Q: The target is UPF0248 protein APE_0939 from Aeropyrum pernix: MGRRRSDIYEAVRRVLNYPLEDRGDYSIVYRHRVEGVGEVLREARLESVARVDKWAVHLVNGDSIPLHRIVEIRGPRGETVWRRGLGWLEDLSSRRRTAD

The starting binder is this antibody Fv: VH: EVQLLESGGGLVQPGGSLRLSCAASGFTFSSFWMSWVRQAPGKGLEWVSSISKSGGTTYYADSVKGRFTISRDNSKNTLYLQMNSLRAEDTAVYYCAREPDYRSTSADNLPVWGQGTTVTVSS VL: QAVLTQPASLSASPGASASLTCTLRSGIHVGIHNIYWYQQKPGSPPQYLLRYKSDSDKQQGSGVPSRFSGSKDASANAGILLISGLQSEDEADYYCMIMMIKSAVFGGGTKLTVL

In silico complex, binder last:
């Protein structure tokens, strides 16, 4: 329970802080409840993230995404790079921004 | 209206070189990954190469790696494919494609293909 | 083993349904991939039809009729393009595609004949 939130927190922190090429085009996929429709997936690009803490991802527009709703992290082309229950599906070192 | 127009195809001998161009219009070119996809006569689609929005990341099919170079000039809205050491098996129609932006629901962000330019590698 | 495998051909009658499969190589899990579908008619470039990842994460191409739909068969490790109410103009080649980490991959294509 706490370890799963820690795993999600660490995954989000890693993509926010690792020097990734095109980091702003990565995204967080989360569950969102829509009244009358049910649960749907929503997506927030990393460029819209202000900060993350142990409870939530906080967006620049003031909205917050509770960590427990996060199900995957996607790369710039929509490929899954991290998934809840599976962990990292790729070593992020292959996506490192090249120093000039 | 979103358009992609390829040019630079032609007849070339094995070992020769060609440079393909793809002129993009009707969208913010620098906001999309771009790719080249080819189709040999009577065959299926084969992905050749992709390039990131900035041009900083490039990927190649194993069949062309080391011989082909994808590039882009975002100030000219143009995608390029430099093809060196051409072989008979490179004979195909070459399509320029705007890769999907799966995050957008806008019709302006859907995949788009050009009409293609024909490359024939023959003695 | 090919990354994406499609049957070479499929025939169906007007008004019927066709189910076109796109099977992923063992070790590549269909559940985590966006499956893109393209239609190609003779002499023309491919046209985007749709993308399917899940029922809550999918996209129909502009102007593509709702009788075209995507799904997945997890037990077969396959993406599926369903075309219902087949019309003569649906006769075409159909390609699936996935975005991999350092590549994109097309299936070999299925020629759909509408008899």
């Amino acid at each position: 329970m706490g370890r799963r939130r820690s795993d999600i927190y660490e995954a989000v922190r890693r993509v926010l802080n690792y020097p990734l090429e095109d980091r702003g085009d990565y995204s967080i996929v989360y569950r969102h409840r829509v009244e009358g429709v049910g649960e749907v997936l929503r997506e927030a690009r990393l460029e819209s993230v202000a900060r993350v803490d142990k409870w939530a991802v906080h967006l620049v527009n003031g909205d917050s995404i509770p960590l427990h709703r996060i199900v995957e992290i996607r790369g710039p082309r929509g490929e899954t790079v991290w998934r809840r229950g599976l962990g990292w599906l790729e070593d992020l070192s292959s996506r490192r921004r090249t120093a000039d | 209206e979103v358009q992609l127009l390829e040019s630079g195809g032609g007849l070339v001998q094995p070992g020769g070189s060609l440079r393909l161009s793809c002129a993009a219009s009707g969208f913010t070119f620098s906001s999309f990954w771009m790719s080249w996809v080819r189709q040999a006569p009577g065959k299926g689609l084969e992905w050749v190469s992709s390039i990131s929005k900035s041009g900083g990341t490039t990927y190649y099919a194993d069949s062309v790696k080391g011989r082909f170079t994808i590039s882009r000039d975002n100030s000219k809205n143009t995608l390029y494919l430099q093809m060196n050491s051409l072989r008979a098996e490179d004979t195909a129609v070459y399509y320029c494609a705007r890769e999907p932006d799966y995050r957008s629901t806008s019709a302006d962000n859907l995949p788009v293909w050009g009409q293609g330019t024909t490359v024939t590698v023959s003695s | 083993q090919a990354v994406l495998t499609q049957p070479a051909s499929l025939s169906a009658s007007p008004g019927a349904s066709a189910s076109l499969t796109c099977t992923l190589r063992s070790g590549i899990h269909v559940g985590i991939h966006n499956i893109y579908w393209y239609q190609q008619k003779p002499g023309s470039p491919p046209q985007y039809l749709l993308r399917y990842k899940s029922d809550s994460d999918k996209q129909q191409g502009s102007g593509v009729p709702s009788r075209f739909s995507g799904s997945k068969d997890a037990s077969a490790n396959a993406g599926i393009l369903l075309i219902s109410g087949l019309q003569s103009e649906d006769e075409a080649d159909y390609y699936c595609m996935i975005m991999m980490i350092k590549s994109a991959v097309f299936g070999g294509g299925t020629k759909l004949t509408v008899l």

How does it sit on the target?

A: All structures and binding effects here are computed, not measured. H: and L: mark the binder's heavy and light chains, each numbered sequentially, and target residues have no prefix.

H:W33 lies against the target loop at P76 and R77, and H:E99 forms a salt bridge with R77. H:Y102 and H:R103 meet E43, H:K53 pairs with D25, and H:T57 hydrogen-bonds to E21. L:I32 rests on R83, while L:K53 and L:D57 pair with E72 and R74, respectively.

Q: Would H:W33->I + H:G56->N be a step backward for this binder?

A: Yes, predicted binding worsens. The tryptophan covers P76 and R77, whereas the glycine only grazes E21. Losing the broad ring may matter, but the mutant cannot be placed reliably, so its contacts are unknown.

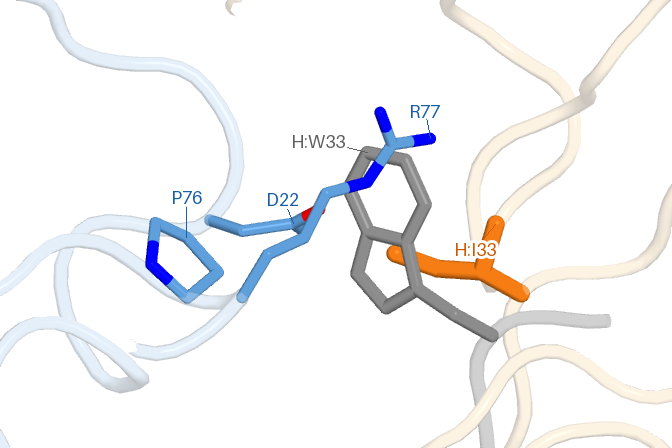
H:W33->I near D22, P76 and R77, with the old side chain gray, the new one orange and target residues blue. Each close-up shows one of several predicted models, with close polar atoms joined by dashes; only those that persist from model to model count as bonds in the text.

Q: What is your verdict on L:M99->I + L:M100->Q: a help, a hindrance, or neither?

A: A slight help, as predicted, and both mutations enter the running best. L:M99 only brushes R77 and E79, while isoleucine packs against R77, perhaps because its branched shape fits better. L:Q100, like the methionine before it, hardly reaches R77.

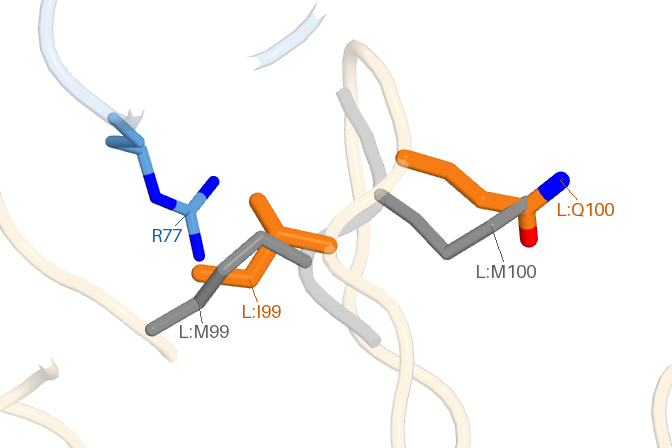
L:M99->I + L:M100->Q beside target R77.

Q: Would H:T57->R + L:I32->Q bind any differently from the running best?

A: Yes, more weakly in the prediction. The arginine reaches Y26 and pairs with E90, but gives up threonine's hydrogen bonds to E21. The glutamine loses isoleucine's backbone hydrogen bond to T80 and most of its contact with R83. The new salt bridge apparently cannot cover those losses.

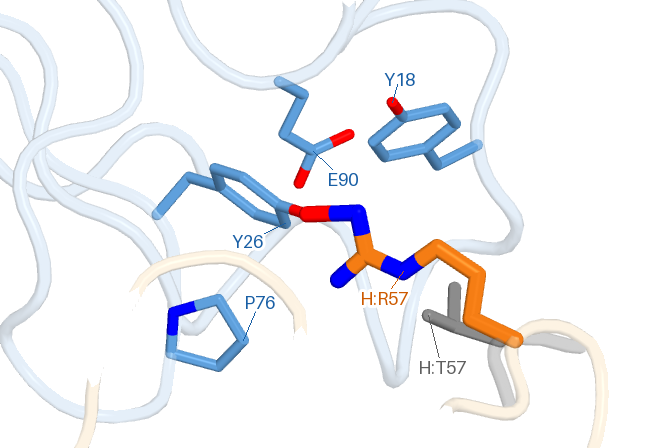
H:T57->R near Y26 and E90, with the old binder laid onto the new pose.

Q: Is H:W33->R + L:I101->E an upgrade?

A: No, a slight predicted downgrade. Arginine keeps tryptophan's contact with R77 and adds a salt bridge to D25. L:I101 packs against E90, but glutamate scarcely meets it, plausibly because like charges repel. The pose also shifts, and H:Y102 loses its hydrogen bonds to S27 and E43.

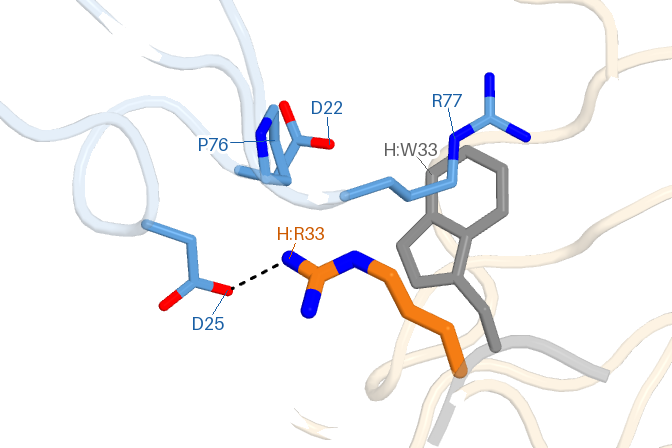
H:W33->R with target D25, P76 and R77.

Q: Is H:R103->S + L:I101->R a stronger or weaker binder than the running best?

A: Slightly weaker, as modelled. The short serine lacks H:R103's salt bridge to E43 and hydrogen bond to the D25 backbone, and neighboring H:Y102 also lets go of E43. L:R101 stays against E90 and gains a hydrogen bond to Y26, though nearby R95 may repel it.

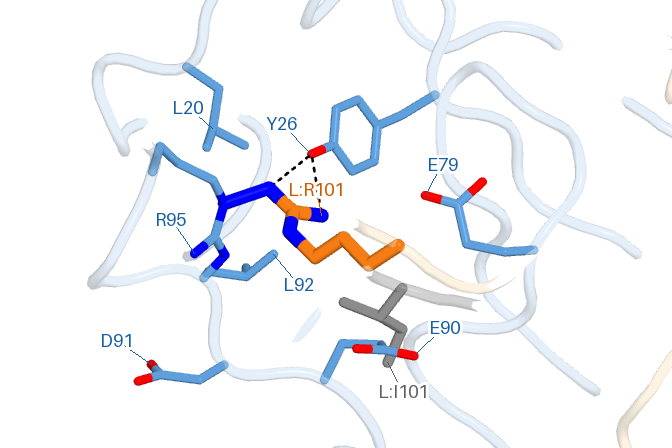
L:I101->R with target Y26, E90 and R95.

Q: Would H:W33->R + L:I32->W be a step backward?

A: Yes, computed binding worsens. H:R33 again pairs with D25 while retaining contact with R77. L:W32 spreads over R83 and L86 but lacks isoleucine's backbone bond to T80. The links from H:R103 to E43 and L:N34 to G78 also vanish, suggesting a disturbed fit.

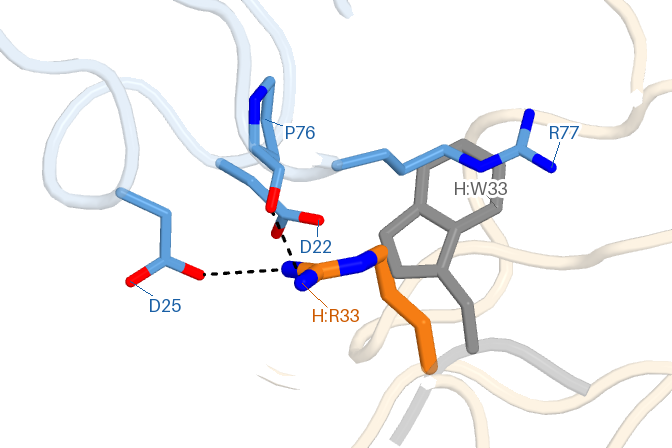
H:W33->R beside target D22, D25, P76 and R77.

Q: Your verdict on H:S54->R + H:A107->P + L:A104->E: help, hindrance, or neither?

A: A predicted help, and all three are carried forward. Where alanine just skims R77, L:E104 forms a salt bridge, giving that arginine another acidic partner alongside H:E99. H:R54 loses serine's hydrogen bond to E21, and neither H:A107 nor H:P107 has a steady target contact. The salt bridge is the likeliest explanation, but no mutant isolates it.

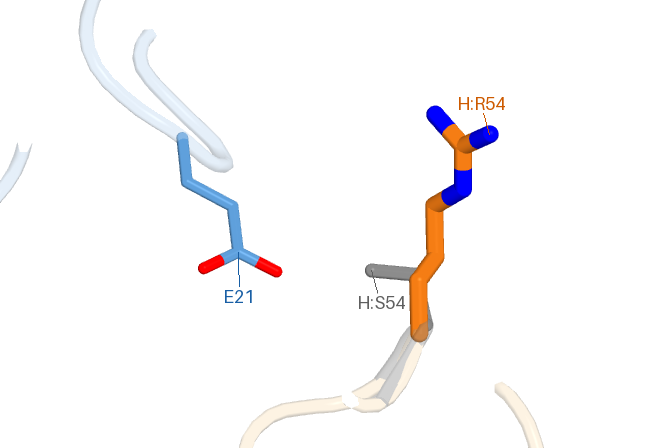
H:S54->R beside target E21.

Q: Would H:D101->Y + L:I32->E + L:S56->N leave binding any different?

A: Yes, it is expected to be weaker. L:E32 gains a salt bridge to R83, but the backbone bond to T80 goes, as does L:N34's bond to G78. H:Y101 adds only glancing contacts, and L:N56 loses serine's faint touch on V40 and L41. Matching R83's charge seems insufficient to make up the difference.

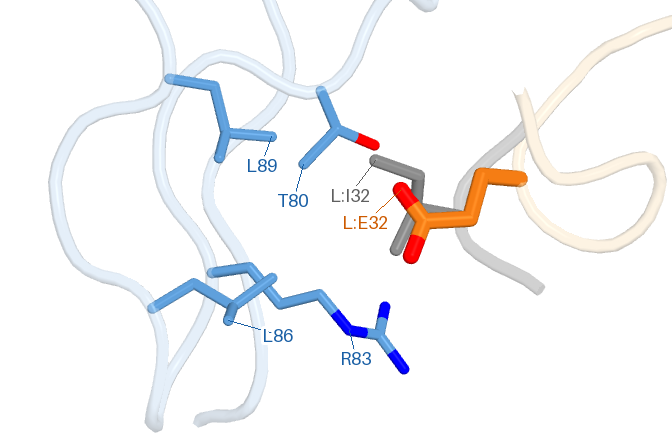
L:I32->E with target T80, R83, L86 and L89.

Q: Is L:I28->F + L:H33->K an upgrade?

A: No, more of a sidegrade in the prediction, so the running best stands. Neither original residue steadily contacts the target, whereas phenylalanine packs against the target's D100 and lysine pairs with its charge. Meanwhile H:T57 loses its hydrogen bonds to E21, so gains and losses may cancel.

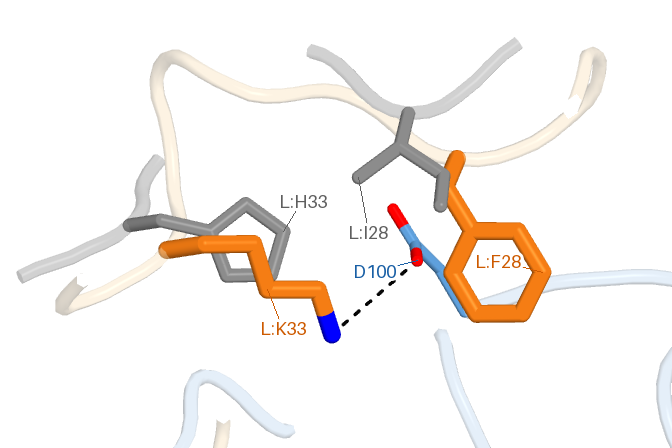
L:I28->F + L:H33->K beside target D100.

Q: Is L:I28->F + L:H29->Y stronger or weaker than the running best?

A: Probably weaker, though the prediction leaves some doubt. Neither position holds the target before or after. L:K102 loses its salt bridge to E90, and L:D57 nears the similarly charged E43, but direct contacts at the mutated positions do not explain the result.

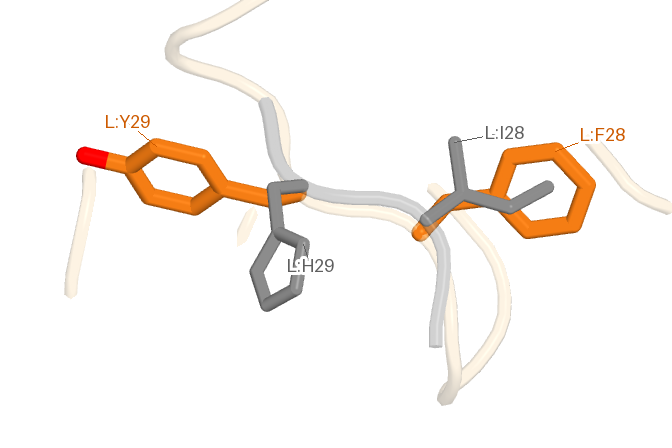
L:I28->F + L:H29->Y, with no target residue close enough to draw.

Q: Would H:R54->S + L:I99->K be a step backward?

A: Yes, predicted binding worsens greatly. Serine recovers its hydrogen bond to E21, which arginine only grazes. Lysine packs against R77 as isoleucine does, but brings a positive charge to a positive partner, a plausible source of harm. Packing of L:I32 on R83 and L:K53 on R74 is also lost.

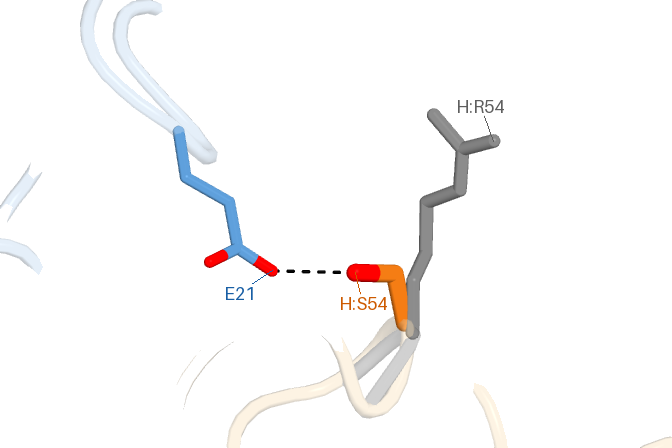
H:R54->S beside target E21.

Q: How would you judge L:I32->Y + L:S56->M + L:I99->Q: help, hindrance, or neither?

A: A large hindrance, as computed. Tyrosine hydrogen-bonds to R83 but forfeits the backbone bond to T80, and methionine meets V40 more fully than serine. L:Q99 still lies against R77, though a polar amide may suit that spot less than isoleucine. Heavy-chain hydrogen bonds to E21 and R77 also disappear, and no single mutation can take the blame.

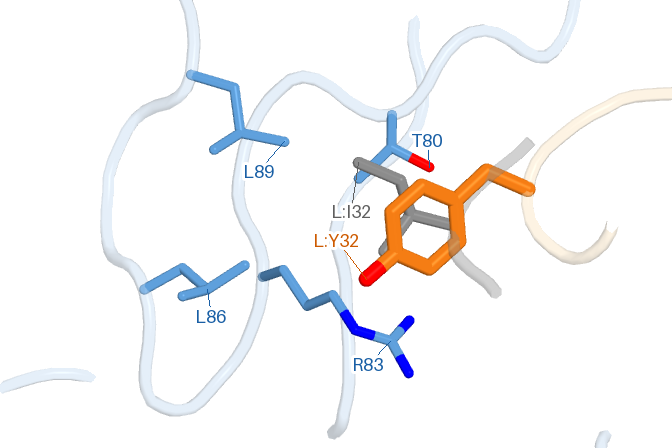
L:I32->Y with target T80, R83, L86 and L89.

Q: Would L:Y36->W + L:S56->V + L:K102->H bind any differently from the running best?

A: No, essentially no differently in the model, and it is not kept. The first two mutations remove only faint contacts. Histidine trades lysine's salt bridge with E90 for hydrogen bonds to R77, T80 and E90, plus packing against L89. The pose shifts and H:K53 switches from D25 to D22, apparently an even exchange overall.

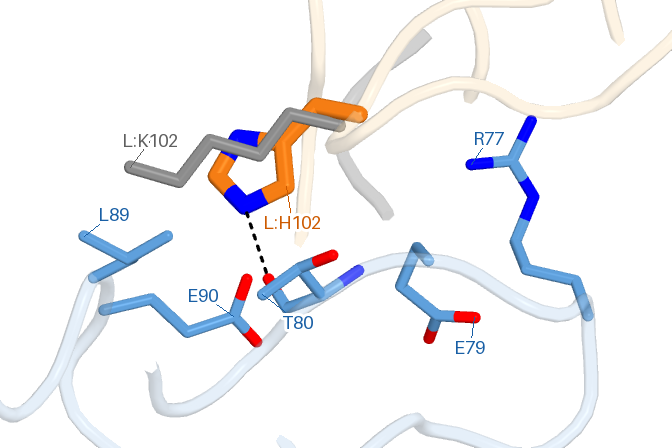
L:K102->H near R77, T80, L89 and E90, with the old binder laid onto the new pose.

Q: Is H:W33->D + H:Y102->H an upgrade?

A: No, a large predicted downgrade. Aspartate abandons tryptophan's packing on P76 and R77 and puts a negative charge near D22. Histidine keeps much of tyrosine's footprint, but not its hydrogen bond to S27 or packing against E43. Lost aromatic surface and charge repulsion could both contribute.

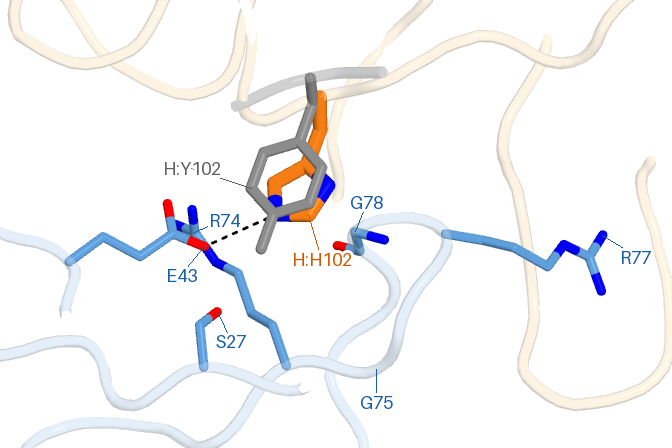
H:Y102->H with target S27, E43, R74, R77 and G78.

Q: Is H:P111->G + L:I28->F stronger or weaker than the running best?

A: Stronger, by prediction, and both mutations are kept. Neither position steadily touches the target before or after, so direct contacts offer no explanation. Elsewhere, L:I101 gains packing against V81, and L:K102 against S94. Glycine might let the loops settle differently, but its effect is not separated from phenylalanine's.

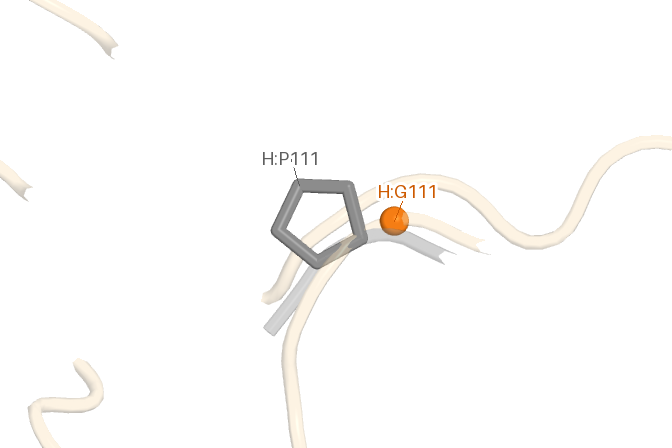
H:P111->G, with no target residue near enough to draw.

Q: Would H:R54->S + L:H29->Y + L:E104->A be a step backward?

A: Yes, modelled binding worsens. In the running best, H:R54 now forms a salt bridge with D22, which serine exchanges for a hydrogen bond to E21. Alanine removes L:E104's salt bridge to R77, while L:Y29, like the histidine, merely brushes L86. Losing those charge pairs plausibly explains the decline.

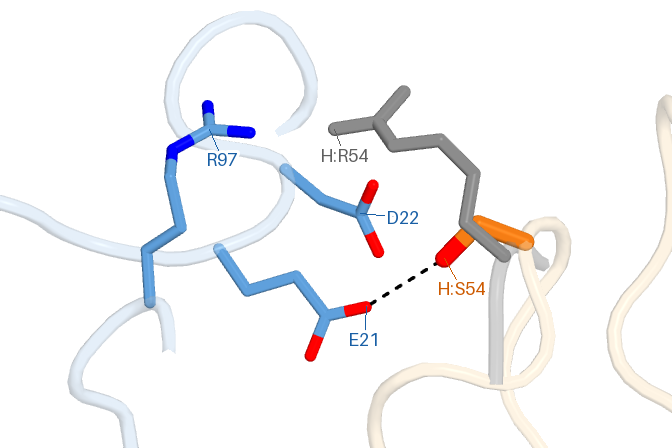
H:R54->S with target E21, D22 and R97.

Q: Which design comes out best overall?

A: The one carrying H:S54->R + H:A107->P + H:P111->G + L:I28->F + L:M99->I + L:M100->Q + L:A104->E. It is predicted to bind far better than the start, with moderate confidence in its interface.

Its sequence is: VH: EVQLLESGGGLVQPGGSLRLSCAASGFTFSSFWMSWVRQAPGKGLEWVSSISKRGGTTYYADSVKGRFTISRDNSKNTLYLQMNSLRAEDTAVYYCAREPDYRSTSPDNLGVWGQGTTVTVSS VL: QAVLTQPASLSASPGASASLTCTLRSGFHVGIHNIYWYQQKPGSPPQYLLRYKSDSDKQQGSGVPSRFSGSKDASANAGILLISGLQSEDEADYYCMIIQIKSEVFGGGTKLTVL

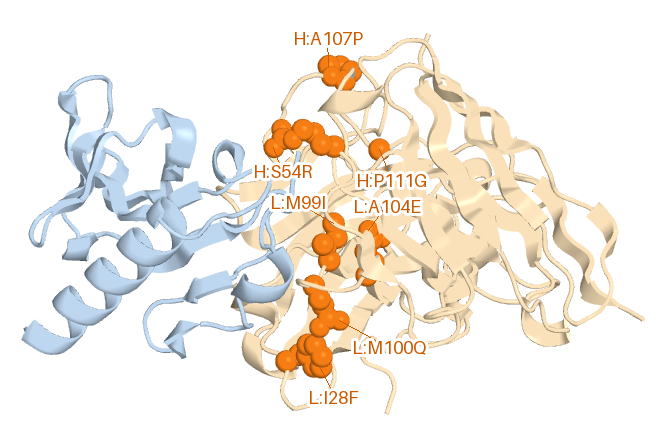
The whole final complex, with the target pale blue, the binder pale orange and side chains that differ from the start as orange spheres.

Q: What does this target want from a binder?

A: The predictions favor surrounding R77 with both packing and negative charge: aromatic H:W33 and H:Y102, nonpolar L:I99, and acidic H:E99 and L:E104. Around that center, they favor positive side chains at H:K53, H:R54, H:R103 and L:K53, facing D25, D22, E43 and E72, respectively. Acidic L:D57 meets R74, and small polar H:S52 and H:T57 hydrogen-bond to E21. Isoleucine suits L:I32, by T80 and R83, and L:I101, against V81, E90 and R95.

They disfavor mutants that replace H:W33 or L:I32, shorten H:R103, or put lysine or glutamine in place of L:I99, although these mutations always come with others, so each lesson is an inference. A new salt bridge often brings no predicted gain when established contacts are lost, while positions with no steady target contact can still matter.